# Mutations in an antibody Fv directed at a TerB family protein

The binder covers a mostly helical surface of a TerB family tellurite resistance protein from a Saprospirales bacterium, where hydrophobic side chains lie among lysines and acidic residues. All structures are computed, and every effect on binding is judged from a model's assessment of the predicted interface, without measurement.

Target sequence, possibly a single domain: MKDNLSFDEFICITLLYAANANEEFTPKEKATIIKSVSITTYEKIYAIFDKMSDFEALETIMAYKGIHYPTSDRKQEVLDKIESIFKVDNAYDIVEKEIFHFLEKLL

Starting Fv: VH: EVQLVESGGGLVQPGGSLRLSCAASEIDIKDYAMRWVRQAPGKGLEWVSDIIAKRMILYADSVKGRFSISRDNSKNTMYLQMSDLRAEDTAVYYCARLRSGVLGSGEVWGQGTTVTVSS VL: DIQMTQSPASLSASVGDRVTISCQASQDINDNLNWYQHKPGRAPKLLIFDATSLETGVPSRFSGSGSGTHFTLTISSLQPEDIATYYCLQDNNLPYTFGGGTKVEIK

Structure prediction before any mutation:
């Protein structure tokens, strides 16, 4: 586990978690994450994320609650990016809306 | 009518295992977040676990590593696999289907199943 | 863990009385506070979600208020069927935590 994730690194792992929460991770989702953070950040964080259990990934995200988004504007930026991942396949299905709702409360 | 029915409770020795079932009838659990809550004798309610999505599952610290929640949509049933049971796990266990603003449905609960962990 | 402190622990009131139960969180939980009614031998029942929203099928005599750290459940005119223990639940932080309960009895 990384001891001190930057904001972009935190965004990357959060988006990877959201993208993998219910369905297979797609090339469109990958491209969206890279656009949000950078290819360099993506490659670094994906290597870490890929070795984590789902539980470890969630714990990592929750360890940063409030740290990178002390203001409502910062939190909204995180939420907007999560929602954009769910909209990538134009499906934004019922389960993805439930995942978003729970993440909104937890972040 | 009873829409969620828990089963699988019983008497078990410390260190033992049980699998609880939460079977839905007349309602569907597909696409809903589901929850387990327990109440130990003489105590209040305690949250145990949620399953929100296939790979988004939440646990109370007291049960992490010992309990595993899962769902089989084809059987319209949620499960709680409990391992390494301890005296403090003695409780009535309730399952619930959480409300969904998206599906426009309210929260539904079962009537509970009793787990007793005793020598 | 967020501690949820309910007060009073128990109360007795007459049919028709206005009853107020409070719930205090050890830290800010926004409006992520839910109220439950629990009668012995029966399933818990959601009354109020997100601090102020009335669940489907719950009588309008129940209402919730508050945000941040202090929340109240009000029964505007107590009825015999309202005899129960009432619990608050925060779903802002993991682990989710219930208050200790408030037992309501009829005089």
């Amino acid at each position: 586990m990384k001891d001190n994730l930057s904001f972009d690194e935190f965004i990357c792992i959060t988006l990877l978690y959201a993208a993998n929460a219910n369905e297979e991770f797609t090339p469109k989702e990958k491209a969206t994450i890279i656009k949000s953070v950078s290819i360099t950040t993506y490659e670094k964080i994906y290597a870490i994320f890929d070795k984590m259990s789902d539980f470890e990934a969630l714990e990592t995200i929750m360890a940063y609650k409030g740290i990178h988004y002390p203001t409502s504007d910062r939190k909204q930026e995180v939420l907007d990016k999560i929602e954009s991942i769910f909209k990538v396949d134009n499906a934004y299905d019922i389960v993805e809306k439930e995942i978003f709702h729970f993440l909104e409360k937890l972040l | 009518e009873v829409q969620l029915v828990e089963s699988g409770g019983g008497l078990v020795q410390p260190g033992g295992s049980l699998r609880l079932s939460c079977a839905a009838s007349e309602i569907d659990i597909k696409d809903y977040a589901m929850r387990w809550v327990r109440q130990a004798p003489g105590k209040g309610l305690e949250w145990v676990s949620d399953i929100i999505a296939k790979r988004m599952i939440l646990y109370a610290d007291s049960v992490k590593g010992r309990f595993s929640i899962s769902r089989d949509n084809s059987k319209n049933t949620m499960y709680l696999q409990m391992s390494d049971l301890r005296a403090e796990d003695t409780a009535v266990y309730y399952c619930a289907r959480l409300r969904s603003g998206v599906l426009g449905s309210g929260e539904v609960w079962g009537q509970g199943t009793t787990v007793t962990v005793s020598s | 863990d967020i501690q949820m402190t309910q007060s009073p622990a128990s109360l007795s009131a007459s049919v028709g009385d206005r009853v107020t139960i409070s719930c205090q969180a050890s830290q800010d939980i926004n409006d992520n506070l839910n109220w439950y009614q629990h009668k012995p031998g029966r399933a818990p029942k959601l009354l109020i979600f997100d601090a102020t929203s009335l669940e489907t099928g719950v009588p309008s005599r129940f209402s919730g208020s508050g945000s941040g750290t202090h929340f109240t459940l009000t029964i505007s005119s107590l009825q015999p069927e309202d005899i129960a223990t009432y619990y608050c639940l925060q779903d802002n932080n993991l682990p989710y935590t219930f208050g200790g309960g408030t037992k309501v009895e009829i005089k």

Residues are numbered sequentially along each chain, not by an antibody scheme. At the outset, VH covers target I94, V95, I99 and F102 and reaches A21, while VL meets target K65, K105 and L106. Each design adds one mutation to the running best, initially the starting Fv, and is compared with it.

## Design 1: VL N32K

VL N32K is predicted to be severely damaging. The CDR-L1 asparagine rests against target K105, whereas the lysine variant yields no reliable complex. A positive charge here probably repels K105 and may compete for its salt-bridge partners, VL D50 and D91.

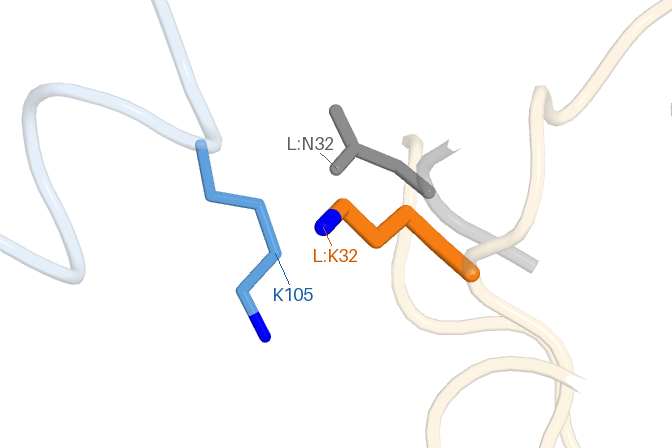
VL N32K beside target K105, with the old side chain in gray, the new one in orange and the target in blue. These views use one predicted model apiece and draw its polar contacts as dashes; the description keeps to bonds found in a majority of the models.

## Design 2: VH R55G

VH R55G underperforms heavily in silico. In CDR-H2, the arginine forms a salt bridge with target D54, lies against target A21 and shares a backbone hydrogen bond with it. With glycine, the binder cannot be placed confidently. Removing the whole side chain may both sacrifice packing and loosen the loop.

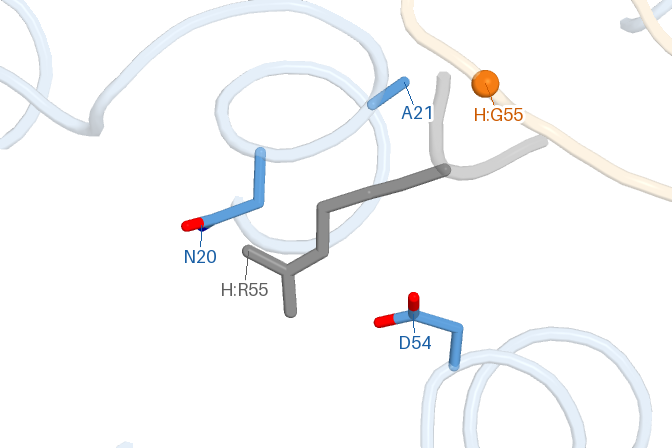
VH R55G, overlaid on the earlier pose, with target N20, A21 and D54.

## Design 3: VH L58A

A strongly damaging effect is predicted for VH L58A. Both leucine and alanine at this CDR-H2 position only graze target L58, so direct contacts explain little. VH M56 gains contact with target A21 and VH D31 loses target I94, hinting that the leucine helps seat the binder.

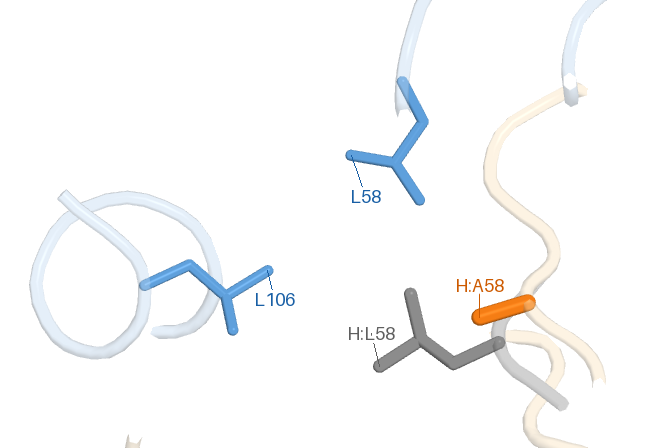
VH L58A near target L58 and L106.

## Design 4: VH A53V

In silico, VH A53V underperforms by a wide margin. The CDR-H2 alanine fits against target N22 and I99; valine keeps I99 but trades N22 for A21 and V95. Neighbouring VH I52 loses its own contact with I99, suggesting that the branched side chain crowds a tight site.

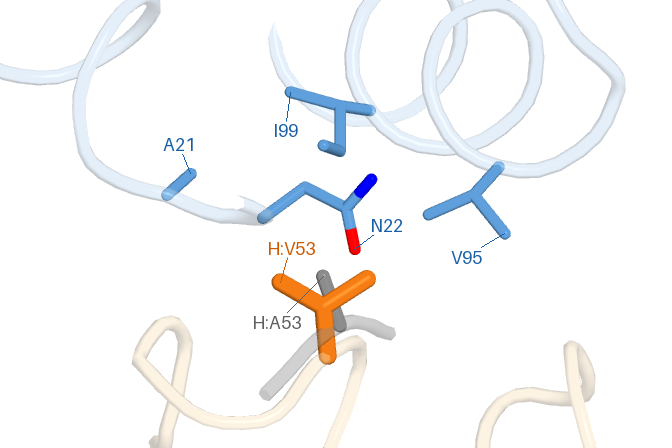
VH A53V among target A21, N22, V95 and I99.

## Design 5: VH L58Y

VH L58Y is predicted to be highly damaging. Where leucine makes only marginal contact, tyrosine hydrogen-bonds to target Y17 and packs against target L58 and F102. However, the salt bridge from VH K64 to target E59 disappears, as do the VL N92 bond to target K65 and the VH I52 contact with target I99. The ring seems to fit only by shifting the wider interface.

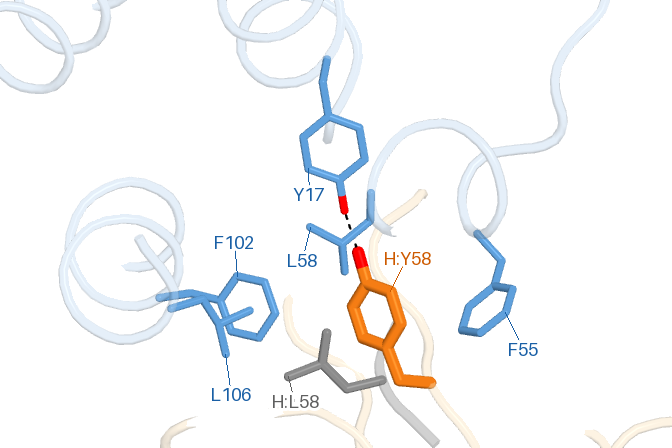
VH L58Y with target Y17, F55, L58, F102 and L106.

## Design 6: VH A53F

VH A53F greatly underperforms the running best in silico. Phenylalanine gives up alanine's contact with target N22 and spreads over V95, E98 and I99. Although new hydrogen bonds form to target N20 and E98, both VH I52 and M56 lose hold of I99. As with valine, added bulk appears to displace useful neighbours.

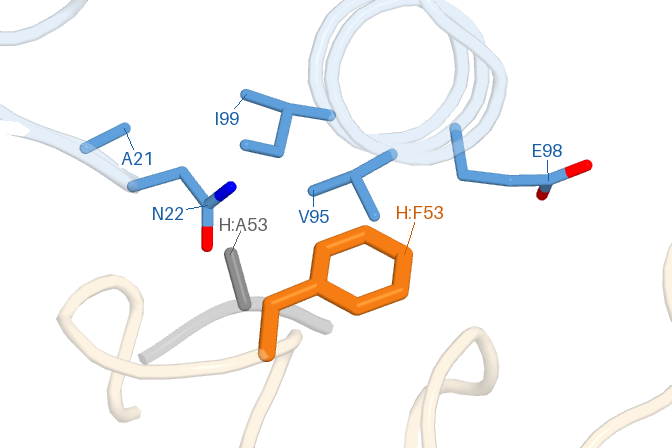
VH A53F with target A21, N22, V95, E98 and I99.

## Design 7: VH R55N

VH R55N is predicted to be tolerated, with no clear gain or loss, and is not carried forward. Asparagine forfeits the salt bridge to target D54, yet retains the packing and backbone bond with target A21 and adds a hydrogen bond to the target N20 backbone. Set beside glycine, this suggests that engaging the A21 region matters more than the charge.

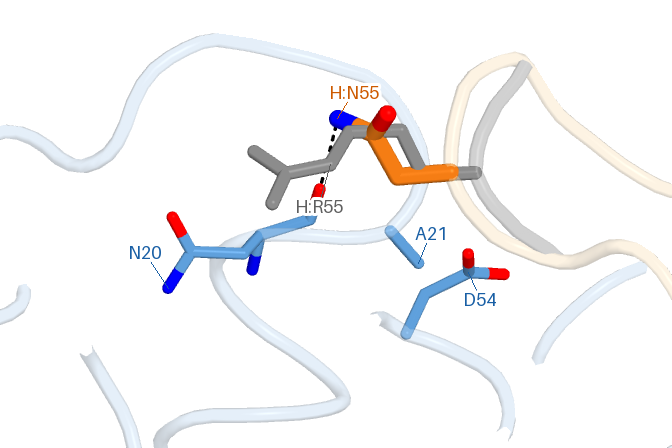
VH R55N beside target N20, A21 and D54.

## Design 8: VL N92H

VL N92H underperforms in silico. The CDR-L3 asparagine makes a backbone hydrogen bond to target K65, while histidine merely brushes target K65, K105 and L106. VL N93 switches from packing against K65 to hydrogen-bonding with it, apparently without making up the loss.

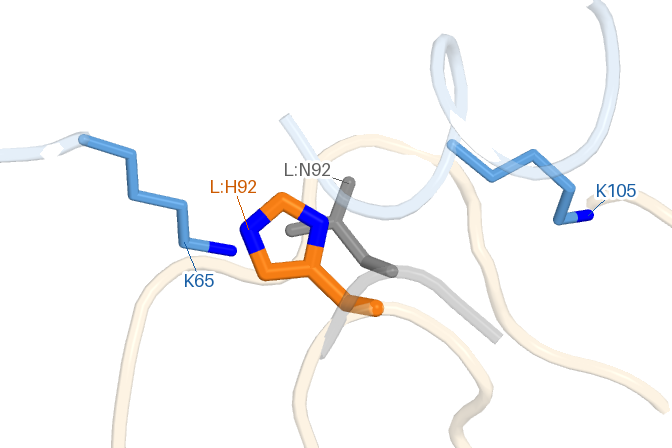
VL N92H near target K65 and K105.

## Design 9: VL L94F

The prediction for VL L94F is strongly damaging. Leucine in CDR-L3 contacts target L58 and L106, but phenylalanine leaves both for target M62. The rigid ring is just as nonpolar, so the likely problem is its size and shape.

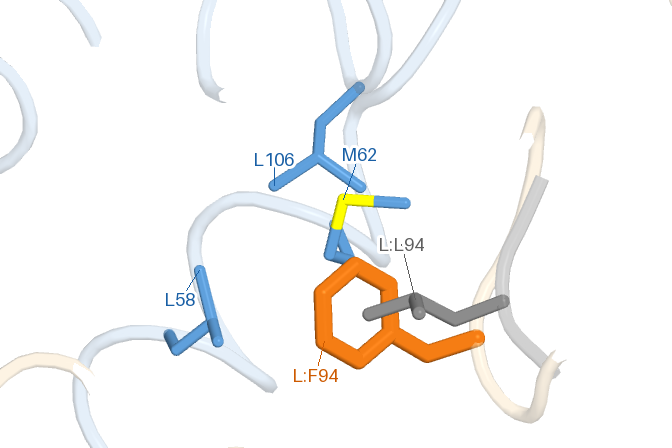
VL L94F with target L58, M62 and L106.

## Design 10: VH L58D

VH L58D is predicted to be severely damaging. Leucine's slight contact with target L58 gives way to a complex too uncertain to interpret. A carboxylate would be costly to shield from water in these hydrophobic surroundings, which may explain the result.

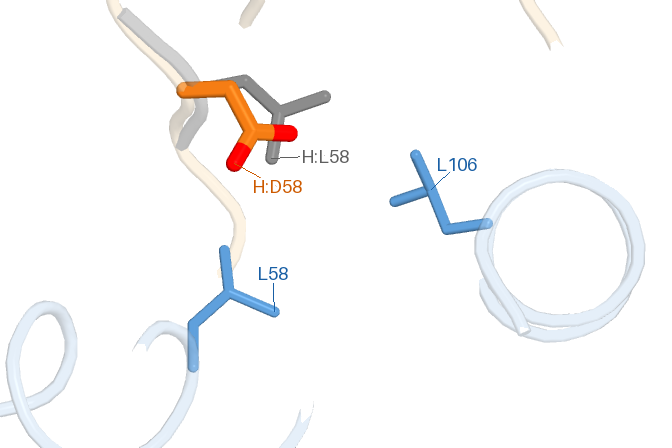
VH L58D, overlaid on the earlier pose, with target L58 and L106.

## Design 11: VH I52V

VH I52V outperforms the starting Fv in silico and becomes the running best. Valine preserves the contacts that the CDR-H2 isoleucine makes with target I99 and F102, and also touches target E98. Being one carbon smaller but still branched and nonpolar, it may let the loop settle more snugly against the helix.

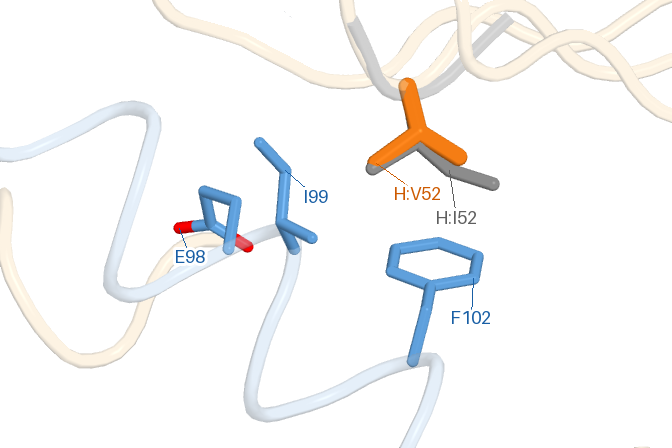
VH I52V against target E98, I99 and F102.

## Design 12: VH L58D

Added to VH I52V, VH L58D again underperforms drastically in silico. The leucine now packs against target F102, and aspartate once more leaves no dependable pose. Together with alanine and tyrosine, this points to a need for a medium-sized nonpolar side chain.

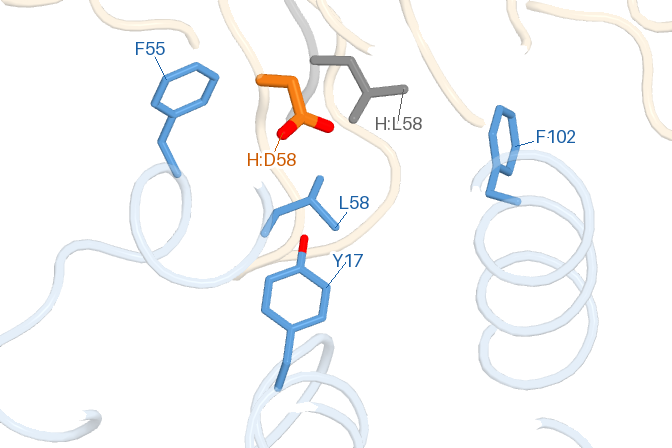
VH L58D with target Y17, F55, L58 and F102.

## Design 13: VH L98Y

VH L98Y is predicted to be advantageous, making VH I52V + L98Y the running best. With valine at VH 52, the CDR-H3 leucine scarcely reaches target F102, whereas tyrosine packs against it. The larger side chain plausibly closes a gap and offers an aromatic partner to the phenylalanine.

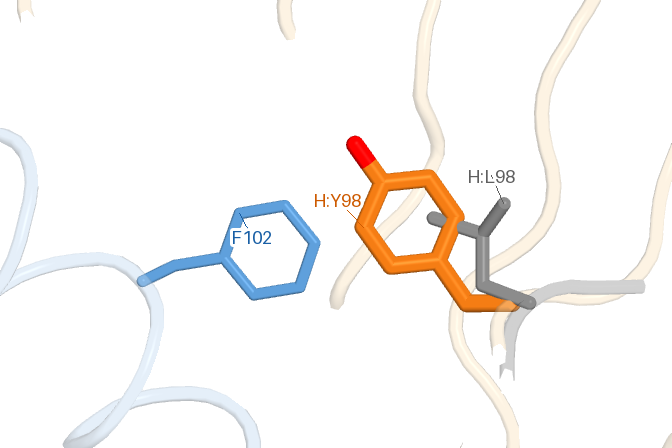
VH L98Y beside target F102.

## Design 14: VH V52N

In silico, VH V52N underperforms sharply. Valine lies against target I99 and F102, but with asparagine no credible binding arrangement emerges. The two are similar in size, so the likely cause is a polar amide facing side chains that cannot hydrogen-bond to it.

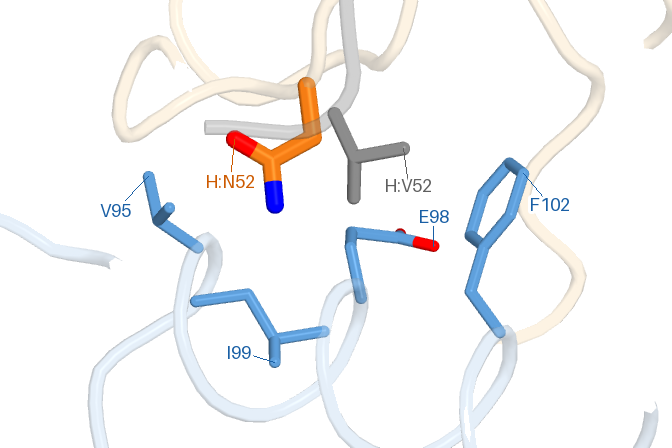
VH V52N, overlaid on the earlier pose, with target V95, E98, I99 and F102.

## Design 15: VL N93T

VL N93T is predicted to be damaging. The CDR-L3 asparagine lies along target K65, which threonine hardly touches. The shorter, branched side chain probably lacks the reach to keep this edge of the interface closed.

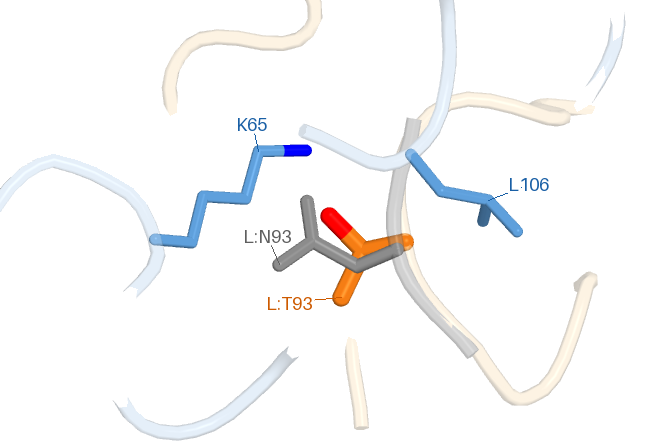
VL N93T near target K65 and L106.

## Design 16: VL D91N

VL D91N underperforms substantially in silico. Aspartate in CDR-L3 packs against target K105 and forms a salt bridge with it; asparagine keeps only a glancing contact. VH contacts also rearrange, with VH A33 losing target F102 and VH M56 gaining it. Since the mutation nearly preserves shape, the lost charge is the probable cause.

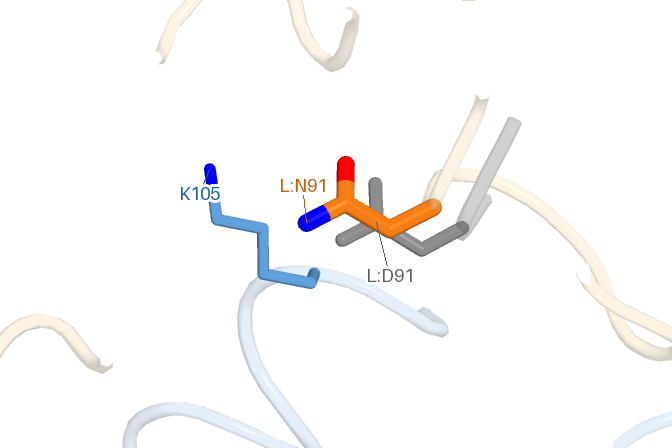
VL D91N beside target K105.

## Design 17: VH L103G

VH L103G is predicted to be tolerated, about level with the running best, which stays unchanged. The CDR-H3 leucine contacts target I94, while glycine has no consistent partner. New hydrogen bonds, from VH Y98 to target H101 and from the VH G101 backbone to target E98, may offset the lost packing.

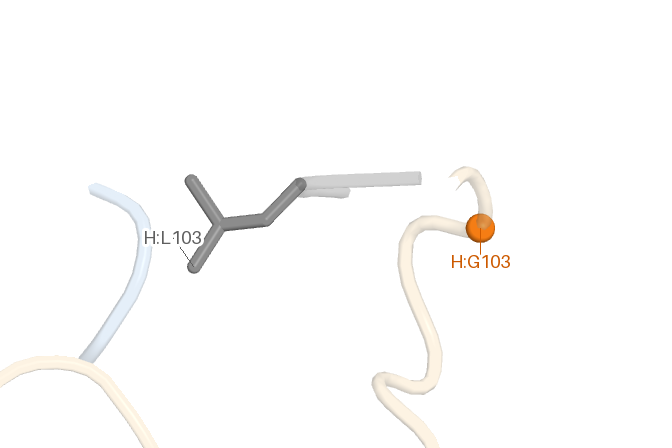
VH L103G, with the previous binder overlaid on the new pose and no target residue close enough to draw.

## Design 18: VL D91S

For VL D91S, the predicted effect is severely damaging. Serine loses the salt bridge to target K105 and only skims K105 and L106. VL N32 gains a hydrogen bond to K105, but VH D31 detaches from target I94 and V95. As with asparagine, a neutral polar group appears unable to stand in for the carboxylate.

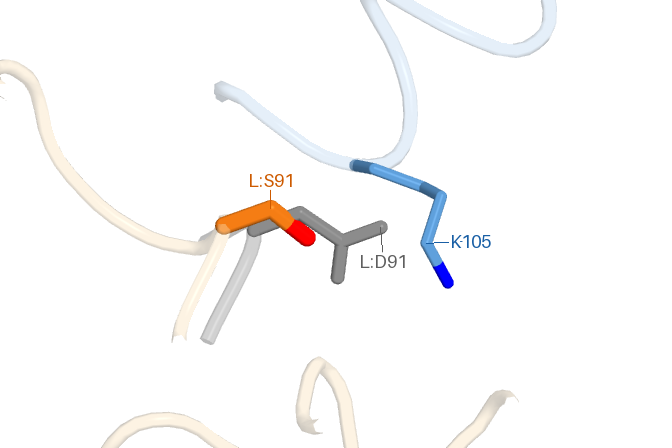
VL D91S beside target K105.

## The final design

The best design overall is VH I52V + L98Y, which greatly outperforms the starting Fv in silico and has a confidently predicted interface.

Final Fv: VH: EVQLVESGGGLVQPGGSLRLSCAASEIDIKDYAMRWVRQAPGKGLEWVSDIVAKRMILYADSVKGRFSISRDNSKNTMYLQMSDLRAEDTAVYYCARYRSGVLGSGEVWGQGTTVTVSS VL: DIQMTQSPASLSASVGDRVTISCQASQDINDNLNWYQHKPGRAPKLLIFDATSLETGVPSRFSGSGSGTHFTLTISSLQPEDIATYYCLQDNNLPYTFGGGTKVEIK

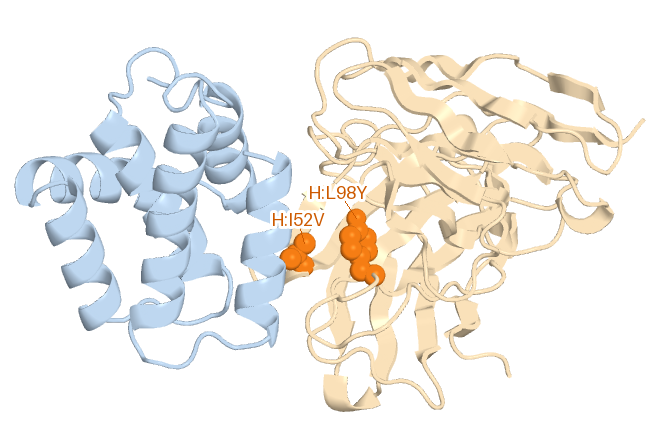
The final complex, with the target in pale blue, the binder in pale orange and the side chains that differ from the start as orange spheres.

## What the predictions favor against this target

At the centre, the predictions favor closely fitted hydrophobic packing on target I99 and F102: valine at VH 52, a small alanine at VH 53, leucine at VH 58 and an aromatic tyrosine at VH 98. Leucine at VL 94 suits target L106.

Around this core, target K105 calls for a negative charge at VL 91, alongside VL D50. Near target K65, asparagine is preferred at VL 92 and 93 over the alternatives tried. VH 55 appears to need a side chain that engages target N20 and A21, with arginine or asparagine serving comparably, while the leucine at VH 103 seems dispensable.

The predictions argue against extra bulk at VH 53, VH 58 or VL 94, even when it creates new contacts, and against trimming VH 58 to alanine or VH 55 to glycine. They also disfavor asparagine at VH 52, aspartate at VH 58, a neutral residue at VL 91 and a positive charge at VL 32, next to target K105.